# Mutating a minibinder against an archaeal DUF2190 family protein

Target, a DUF2190 family protein from an archaeon: MADEHELVVETHLPINFTKATGGAMEQGAILKLTDPMTAIVGSADGDPCAGVVHTEVTAAEASASVSLYRGGIFRATAGVAGVTVGEAIQMDASTSPVNRLVDADVNSEQIVGTCLQTAASGARFLYELMPRSVDLA

Starting minibinder: SEELRKAKRVVKEVLKEMFGEKNPLVKEALDEIDKAKSKNEMKKVIDKFAEKKFPDKQKRRVAQRILRALIDGKISPEMAKKDIREYLLQ

This is the structural model for those sequences.
């Protein structure tokens, strides 16, 4: 299992982001947002989410862009300590490549979306993709 | 409260079983958990325990995530032990 995100309900169309330098980007990978409107592989817990890859970009392709979903209902793999229905979720960098999601930390400002299905670590679960920043009180 | 007492019981069980009842860091954490007056105070104890037990930043964050989820009742002691074995003790 590569932990790739699977589109279940397409509520949004994908949009193009600039592809950061580097290699392939697998269909269903969740990517980190960087400046400007640029996607790169994730590297840390709670990275800002650019979106989920719609169409694979292979290493042989000279593409400067990658098509990403910013919304939809997806199935993904739960990370450390699992996920809880109704909770905001964030990127989990405990496994490489960074594809797993966990309940957001109390201090997390970078949200991937909302968990729609409680799951233990390593299990698949449904979520709504809705990348957003939140202000901490 | 009964929720606080249950949280203390399950966290102490997991700490003793997974990290050793005789470990000085565990003994310190157990004492501080007994004195904690809220789940938030327990989480501070857990964060401190993880900082001392796991100098590696990634393992420290994993330990904190598992044990805080246990305090909040989001995972069972059995699930916490499973994750500790899988992510911390390999």
């Amino acid at each position: 299992m590569a932990d790739e995100h699977e589109l279940v309900v397409e509520t949004h169309l994908p949009i193009n982001f600039t592809k950061a330098t580097g290699g392939a980007m697998e269909q269903g990978a969740i990517l980190k947002l960087t400046d400007p409107m640029t996607a790169i592989v994730g590297s840390a817990d709670g990275d800002p989410c650019a979106g989920v890859v719609h169409t694979e970009v292979t290493a042989a392709e000279a593409s400067a862009s990658v098509s990403l979903y910013r919304g939809g209902i997806f199935r993904a793999t739960a990370g450390v300590a699992g996920v809880t229905v109704g909770e905001a979720i964030q990127m989990d960098a405990s496994t490489s490549p960074v594809n797993r999601l966990v309940d957001a930390d109390v201090n997390s400002e970078q949200i991937v979306g909302t968990c729609l299905q409680t799951a233990a670590s390593g299990a698949r679960f449904l979520y709504e993709l809705m990348p957003r920043s939140v202000d901490l009180a | 409260s009964e929720e606080l007492r249950k949280a203390k019981r399950v966290v102490k069980e997991v700490l003793k079983e997974m990290f050793g009842e005789k470990n000085p860091l565990v003994k310190e954490a157990l004492d501080e958990i007994d004195k904690a007056k809220s789940k938030n105070e327990m989480k501070k104890v857990i964060d401190k325990f993880a900082e001392k037990k796991f100098p590696d930043k990634q393992k420290r964050r994993v330990a904190q995530r598992i044990l805080r989820a246990l305090i909040d009742g989001k995972i069972s002691p059995e699930m916490a032990k499973k994750d500790i074995r899988e992510y911390l003790l390999q």

All structures and outcomes here are computed predictions, and none has been tested by experiment.

## Step 1: A69L

The starting design is the first incumbent, the design a variant has to beat. Its Ala69, in helix 4, only grazes target Ala81 and is changed to leucine. The modelled interface deteriorates sharply. The variant cannot be placed on the target with confidence, possibly because a gap that suits a methyl group is too tight for leucine.

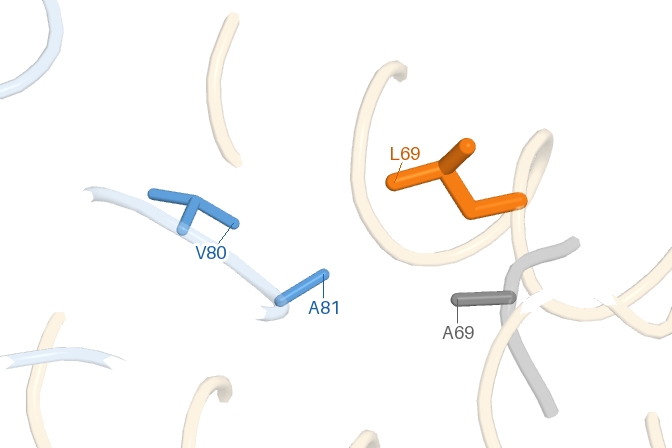
A69L beside target Val80 and Ala81, with the old side chain gray, the new one orange and target residues blue. Dashes in these pictures mark polar contacts in a single prediction; a bond that most other predictions lack is treated as absent in the text.

## Step 2: R61Q and R65K

Both mutations lie in helix 4. Binder Arg61 brushes target Asp45, while Arg65 rests against the target's Val80 and Val102, hydrogen-bonds to its Asp103 backbone and forms a salt bridge with its Asp105. The pair comes out behind in the prediction, with no reliable binding arrangement. Lysine keeps the charge but lacks arginine's broad, hydrogen-bonding guanidinium group. That may matter, although the effect of R61Q cannot be separated out.

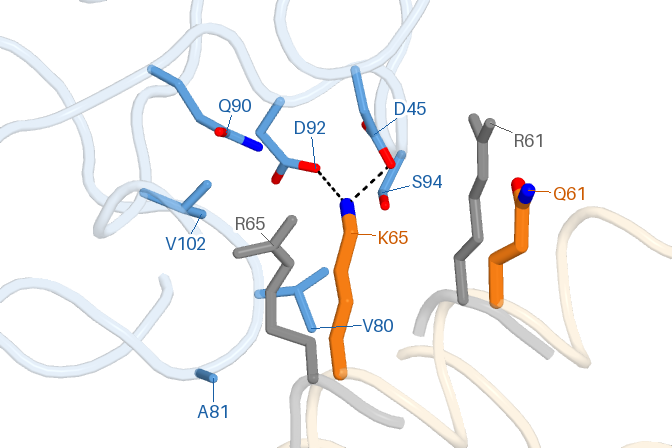
R61Q and R65K with target Asp45, Val80, Ala81, Gln90, Asp92, Ser94 and Val102.

## Step 3: I66M

Methionine replaces binder Ile66, which sits against target Val80 from helix 4. This variant falls far behind in the prediction, and its position on the target is uncertain. Methionine is also hydrophobic, but its long, flexible chain may not reproduce the compact surface of isoleucine.

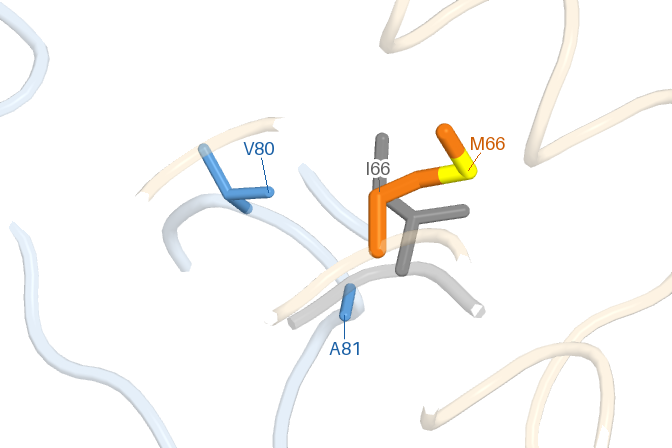
I66M near target Val80 and Ala81.

## Step 4: R65V

Binder Arg65, which links the target's Val80 and Val102 to its Asp103 and Asp105, becomes valine. The modelled interface deteriorates badly, and no trustworthy complex emerges. Valine is short and nonpolar, so it can supply neither the hydrogen bond nor the salt bridge, a likely cause of the loss.

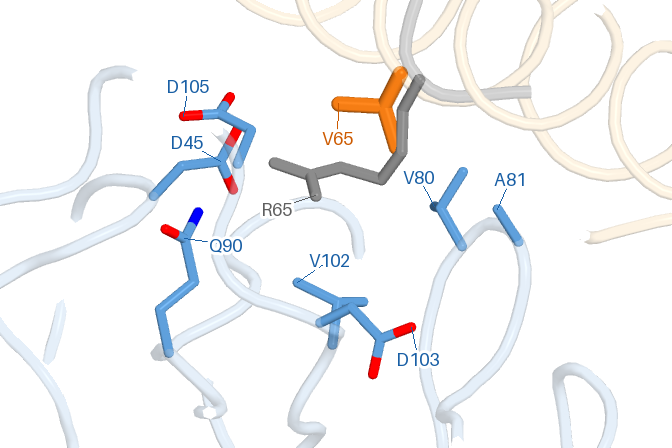
R65V among target Asp45, Val80, Ala81, Gln90, Val102, Asp103 and Asp105.

## Step 5: R65Y

Tyrosine takes the place of the same arginine, with its nonpolar contacts and its bonds to target Asp103 and Asp105. Again the variant comes out far behind in the prediction, without a dependable placement. Bulk and a hydroxyl group are apparently no substitute for a flexible chain ending in a positive charge.

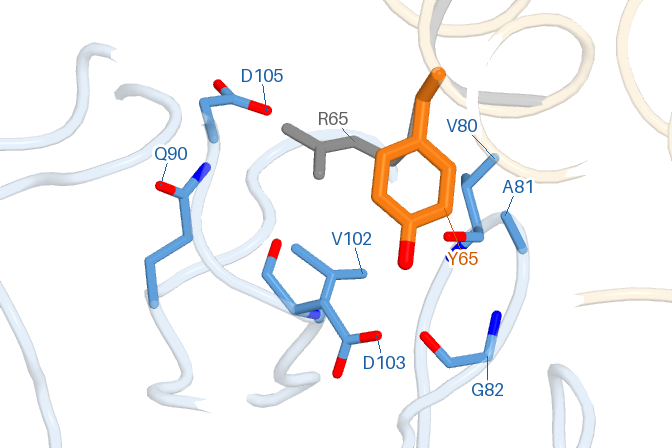
R65Y laid onto the incumbent's pose, with target Val80, Ala81, Gly82, Gln90, Val102, Asp103 and Asp105.

## Step 6: I66G

Binder Ile66, in contact with target Val80, is changed to glycine. The modelled interface deteriorates steeply, leaving the docking unresolved. Glycine has no side chain to offer the valine and also tends to loosen helices. Either could contribute.

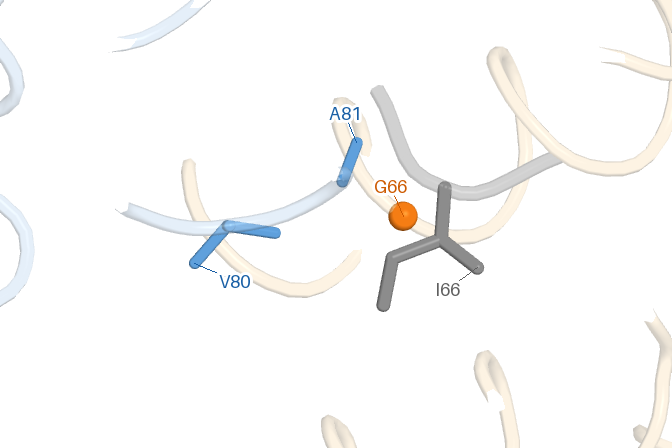
I66G next to target Val80 and Ala81.

## Step 7: I66L

The isoleucine against target Val80 is swapped for its isomer, leucine. The prediction puts this variant far behind and settles on no convincing complex. Since methionine, glycine and leucine all fare badly here, the position seems to need isoleucine's particular shape, branched close to the backbone, as well as its hydrophobicity.

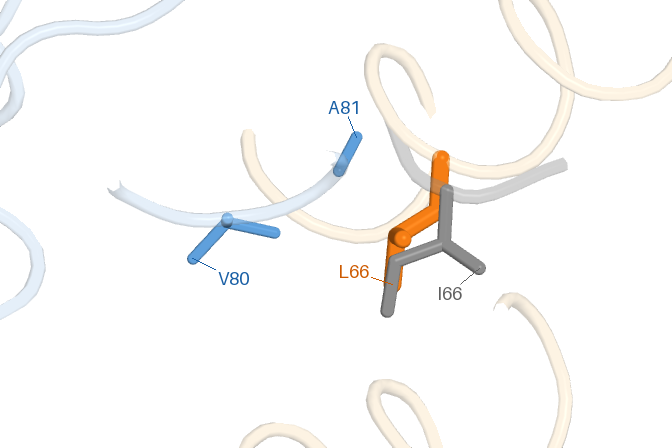
I66L with target Val80 and Ala81.

## Step 8: M79I

Binder Met79, in helix 5, makes glancing contact with target Ala120 and becomes isoleucine. The variant comes out behind in the prediction. Ile79 has no consistent contact with the target, though losing so light a touch hardly explains the result.

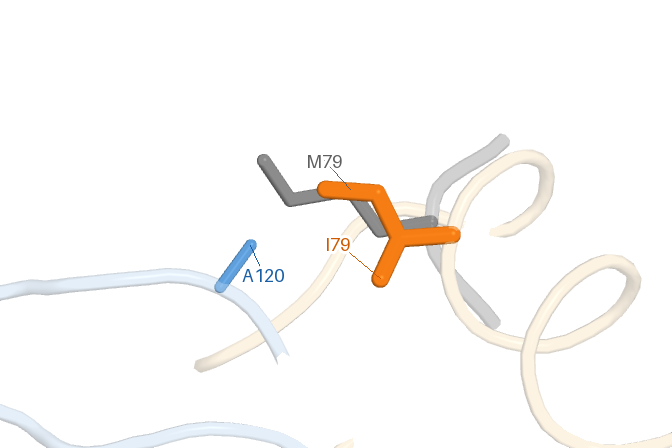
M79I and target Ala120.

## Step 9: D31N and F49W

Asp31 in binder helix 2 becomes asparagine, and Phe49 in helix 3 becomes tryptophan. Neither original residue keeps any contact with the target. The modelled interface is essentially unchanged, and the starting design remains the incumbent. The new residues also stay clear of the target, which probably accounts for the tie.

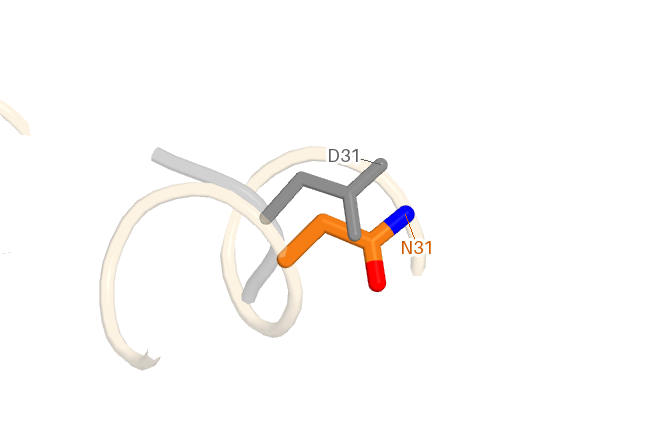
D31N, with no target residue close enough to be drawn.

## Step 10: Q58R

Binder Gln58, in helix 4, hydrogen-bonds to the backbone of target Ala93 and is replaced by arginine. The prediction puts the variant about level, so it is not kept. Arg58 loses that bond and only skims target Ser94, suggesting that the bond to Ala93 contributes little.

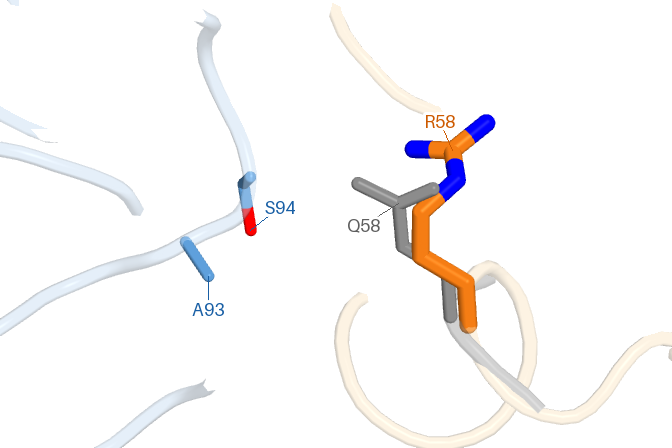
Q58R beside target Ala93 and Ser94.

## Step 11: R61H

Histidine replaces binder Arg61, which lightly touches target Asp45. The modelled interface holds steady, and the incumbent stays. His61 makes the same faint contact, so arginine appears dispensable here. This points toward R65K as the costly mutation in step 2, without proving it.

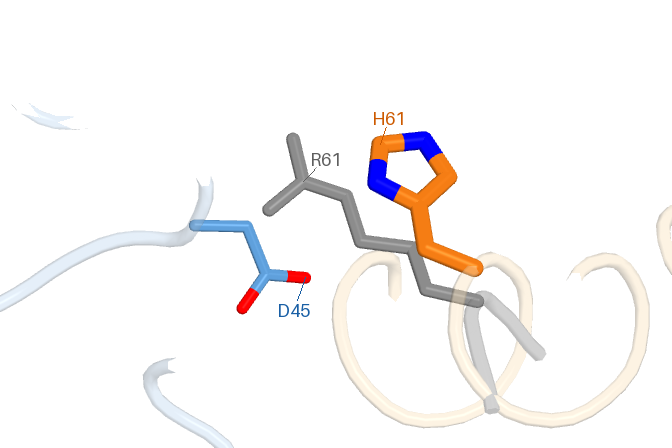
R61H near target Asp45.

## Step 12: R65D

Binder Arg65, the salt-bridge partner of target Asp105, becomes aspartate. A large deterioration of the modelled interface follows, with no credible docked structure. A short, negative side chain would probably miss the target's valines and be repelled by its nearby aspartates.

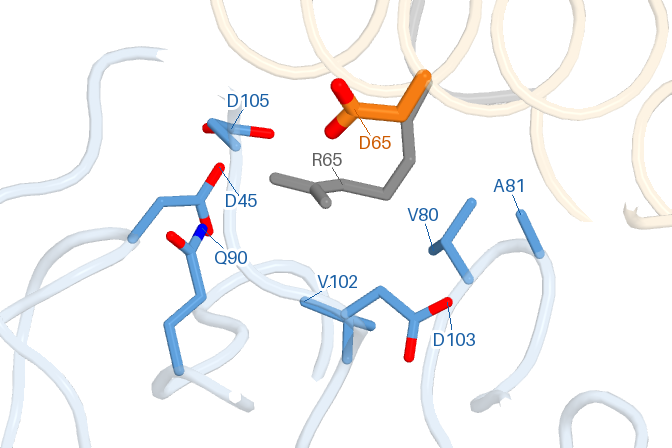
R65D laid onto the incumbent's pose, with target Asp45, Val80, Ala81, Gln90, Val102, Asp103 and Asp105.

## Step 13: K12R and D83F

Lys12 in binder helix 1, which has no lasting target contact, becomes arginine. Asp83 in helix 5, which hydrogen-bonds to the backbone of target Ala81, becomes phenylalanine. Together they come out far behind in the prediction, and the binder's placement is unreliable. A bulky ring that cannot make the backbone bond is the more plausible culprit, but neither mutation is tested alone.

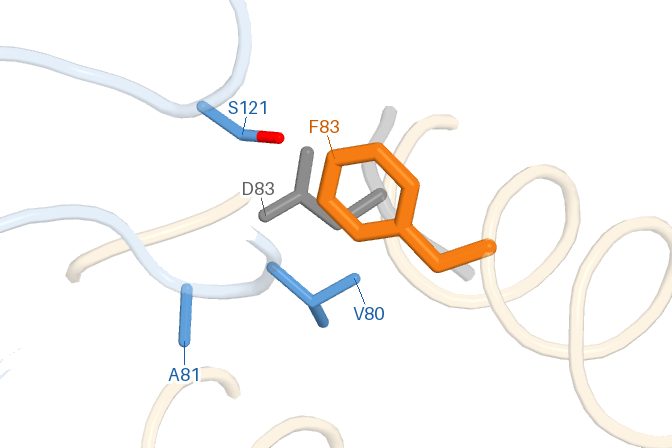
D83F with target Val80, Ala81 and Ser121.

## Step 14: V62N

Binder Val62, in helix 4, lies against target Val80 and is changed to asparagine. The modelled interface improves greatly, and this variant becomes the incumbent. Asn62 keeps the contact with Val80 and adds a hydrogen bond to target Ser94. The position sits between a nonpolar side chain and a polar loop, and a small, neutral amide seems able to serve both.

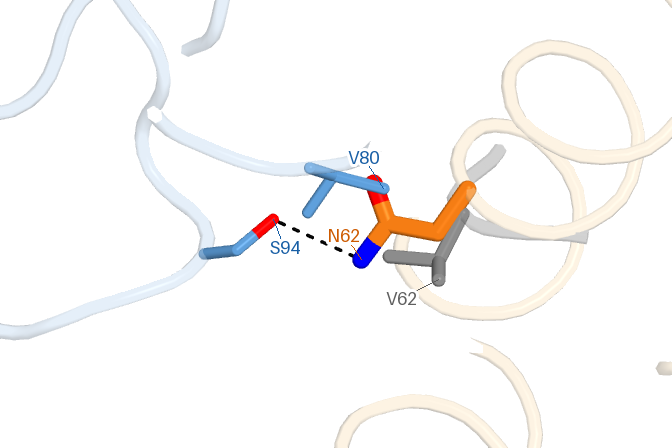
V62N with target Val80 and Ser94.

## Step 15: M79N

In the new incumbent, binder Met79 rests against target Ala120, and it is replaced by asparagine. The variant comes out ahead in the prediction and is carried forward. Asn79 only just reaches Ala120, while binder Lys74 moves its salt bridge from target Asp103 to target Glu87. A small shift in the binder's seating may be responsible. Less contact with Ala120 is not a sufficient explanation, since isoleucine also gives it up and falls behind, albeit in the earlier design.

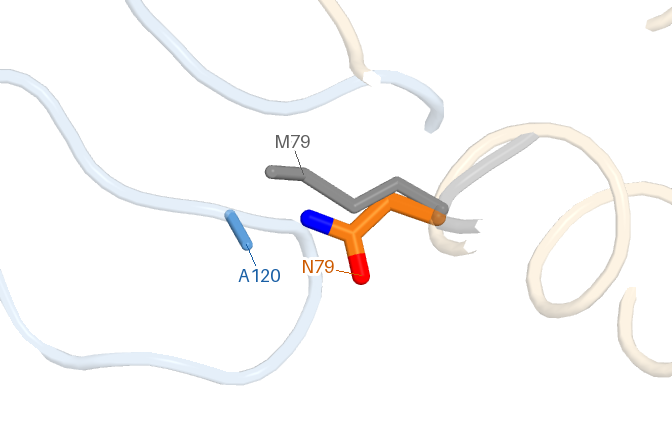
M79N beside target Ala120.

## Step 16: F19L and N62L

Leucine replaces both Phe19 in binder helix 1, which does not engage the target, and Asn62, which contacts target Val80 and hydrogen-bonds to Ser94. The modelled interface deteriorates, and the pair is dropped.

Leu62 still meets Val80 but cannot bond to Ser94, and binder Gln58 loses the hydrogen bonds it makes in the incumbent to target Asp45 and Ser94. Binder Arg65 trades its packing against target Val80 for a hydrogen bond to that residue's backbone, and gains salt bridges with target Asp45 and Asp92. These gains apparently do not make up for the lost bonds around Ser94, although F19L may also contribute by altering the binder's own packing.

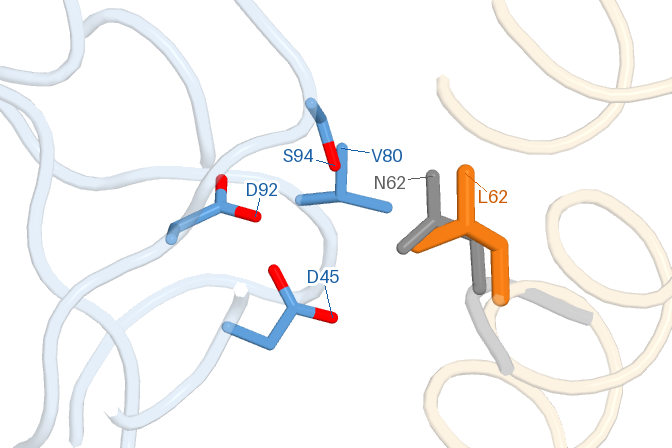
N62L among target Asp45, Val80, Asp92 and Ser94.

## Step 17: N62E

Binder Asn62, the partner of target Val80 and Ser94, becomes glutamate. The variant lands far behind in the prediction, with no well-defined binding mode. Glutamate can accept hydrogen bonds, but it is longer and would bring a negative charge near target Asp45 and Asp92, which probably disfavors it.

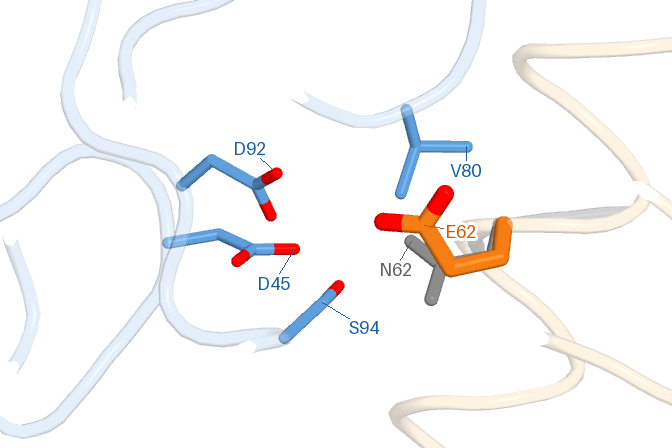
N62E laid onto the incumbent's pose, with target Asp45, Val80, Asp92 and Ser94.

## Step 18: G73N

Gly73, in the binder loop between helices 4 and 5, has no regular target contact and becomes asparagine. The modelled interface is much the same, so the mutation is not kept. Asn73 also stays off the target, and may be tolerated because asparagine can adopt some of the backbone turns typical of glycine.

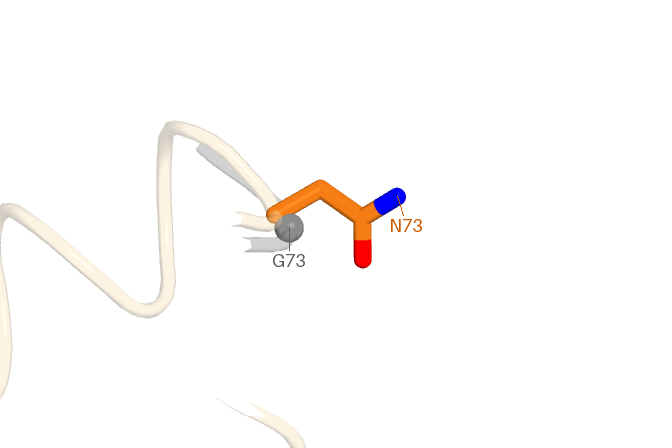
G73N, with no target residue near enough to be drawn.

## Step 19: V11S and K57E

Val11 in binder helix 1 becomes serine, and Lys57 in helix 4 becomes glutamate. Neither has a persistent contact with the target. The pair comes out ahead in the prediction and becomes the incumbent. The new residues make no stable target contact either, so the contacts do not explain the gain, and neither mutation can be credited alone.

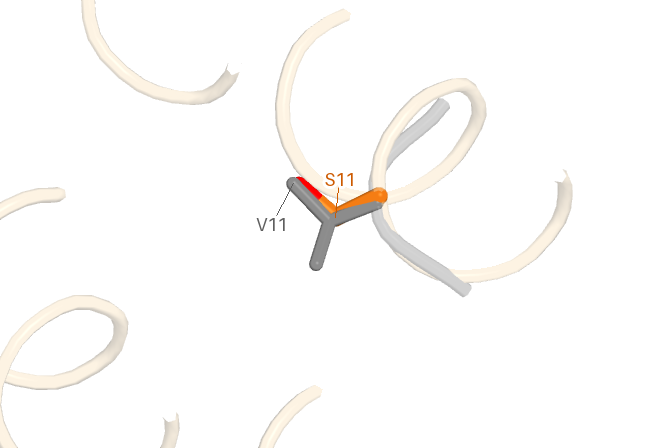
V11S, with no target residue within drawing range.

## The resulting design

The best design carries V11S, K57E, V62N and M79N. It comes out far ahead of the start in the prediction, and its interface is modelled with confidence.

Final sequence: SEELRKAKRVSKEVLKEMFGEKNPLVKEALDEIDKAKSKNEMKKVIDKFAEKKFPDEQKRRNAQRILRALIDGKISPENAKKDIREYLLQ

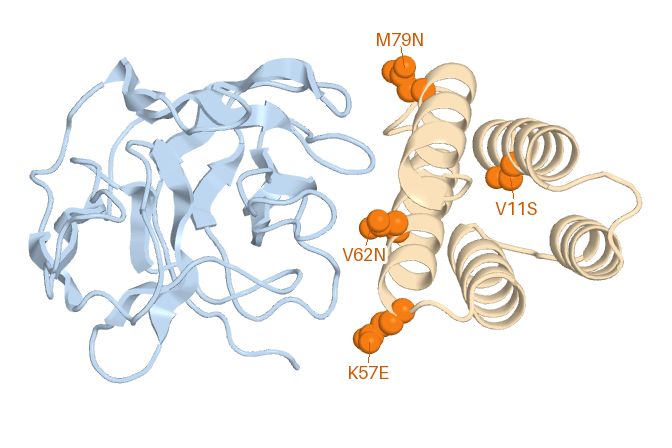
The whole final complex, with the target pale blue, the binder pale orange and the side chains that differ from the start as orange spheres.

## What this target wants from a binder

The predictions favor a binder that gathers around the target loop bearing Val80 and Ala81. Binder Asn62, Arg65, Ile66 and Tyr87 all meet Val80. At 62 they favor a small, neutral amide that also bonds to target Ser94. At 65 they favor arginine, which combines nonpolar contact with a hydrogen bond to the target's Asp103 backbone and a salt bridge to its Asp105. Position 66 prefers isoleucine even to its isomer, and 69 does better with alanine than leucine.

Around this core, binder Asp83 bonds to the backbone of target Ala81 and is probably worth keeping. Binder Gln58 bonds to target Asp45 and Ser94, and asparagine is the favored residue at 79. Binder Lys74 pairs with target Glu87, Ile75 lies against target Ala81, and Tyr87 contacts target Ser94 and bonds to Arg100 and Ser121, but these three are never mutated, so their needs are untested.

The predictions argue against negative charge at 62 or 65, any of the tested substitutes for Arg65 or Ile66, extra bulk at 69, isoleucine at 79 and, less certainly, leucine at 62 or an aromatic ring at 83. Positions 58 and 61 each tolerate a substitution in the starting design, as does 73 later on.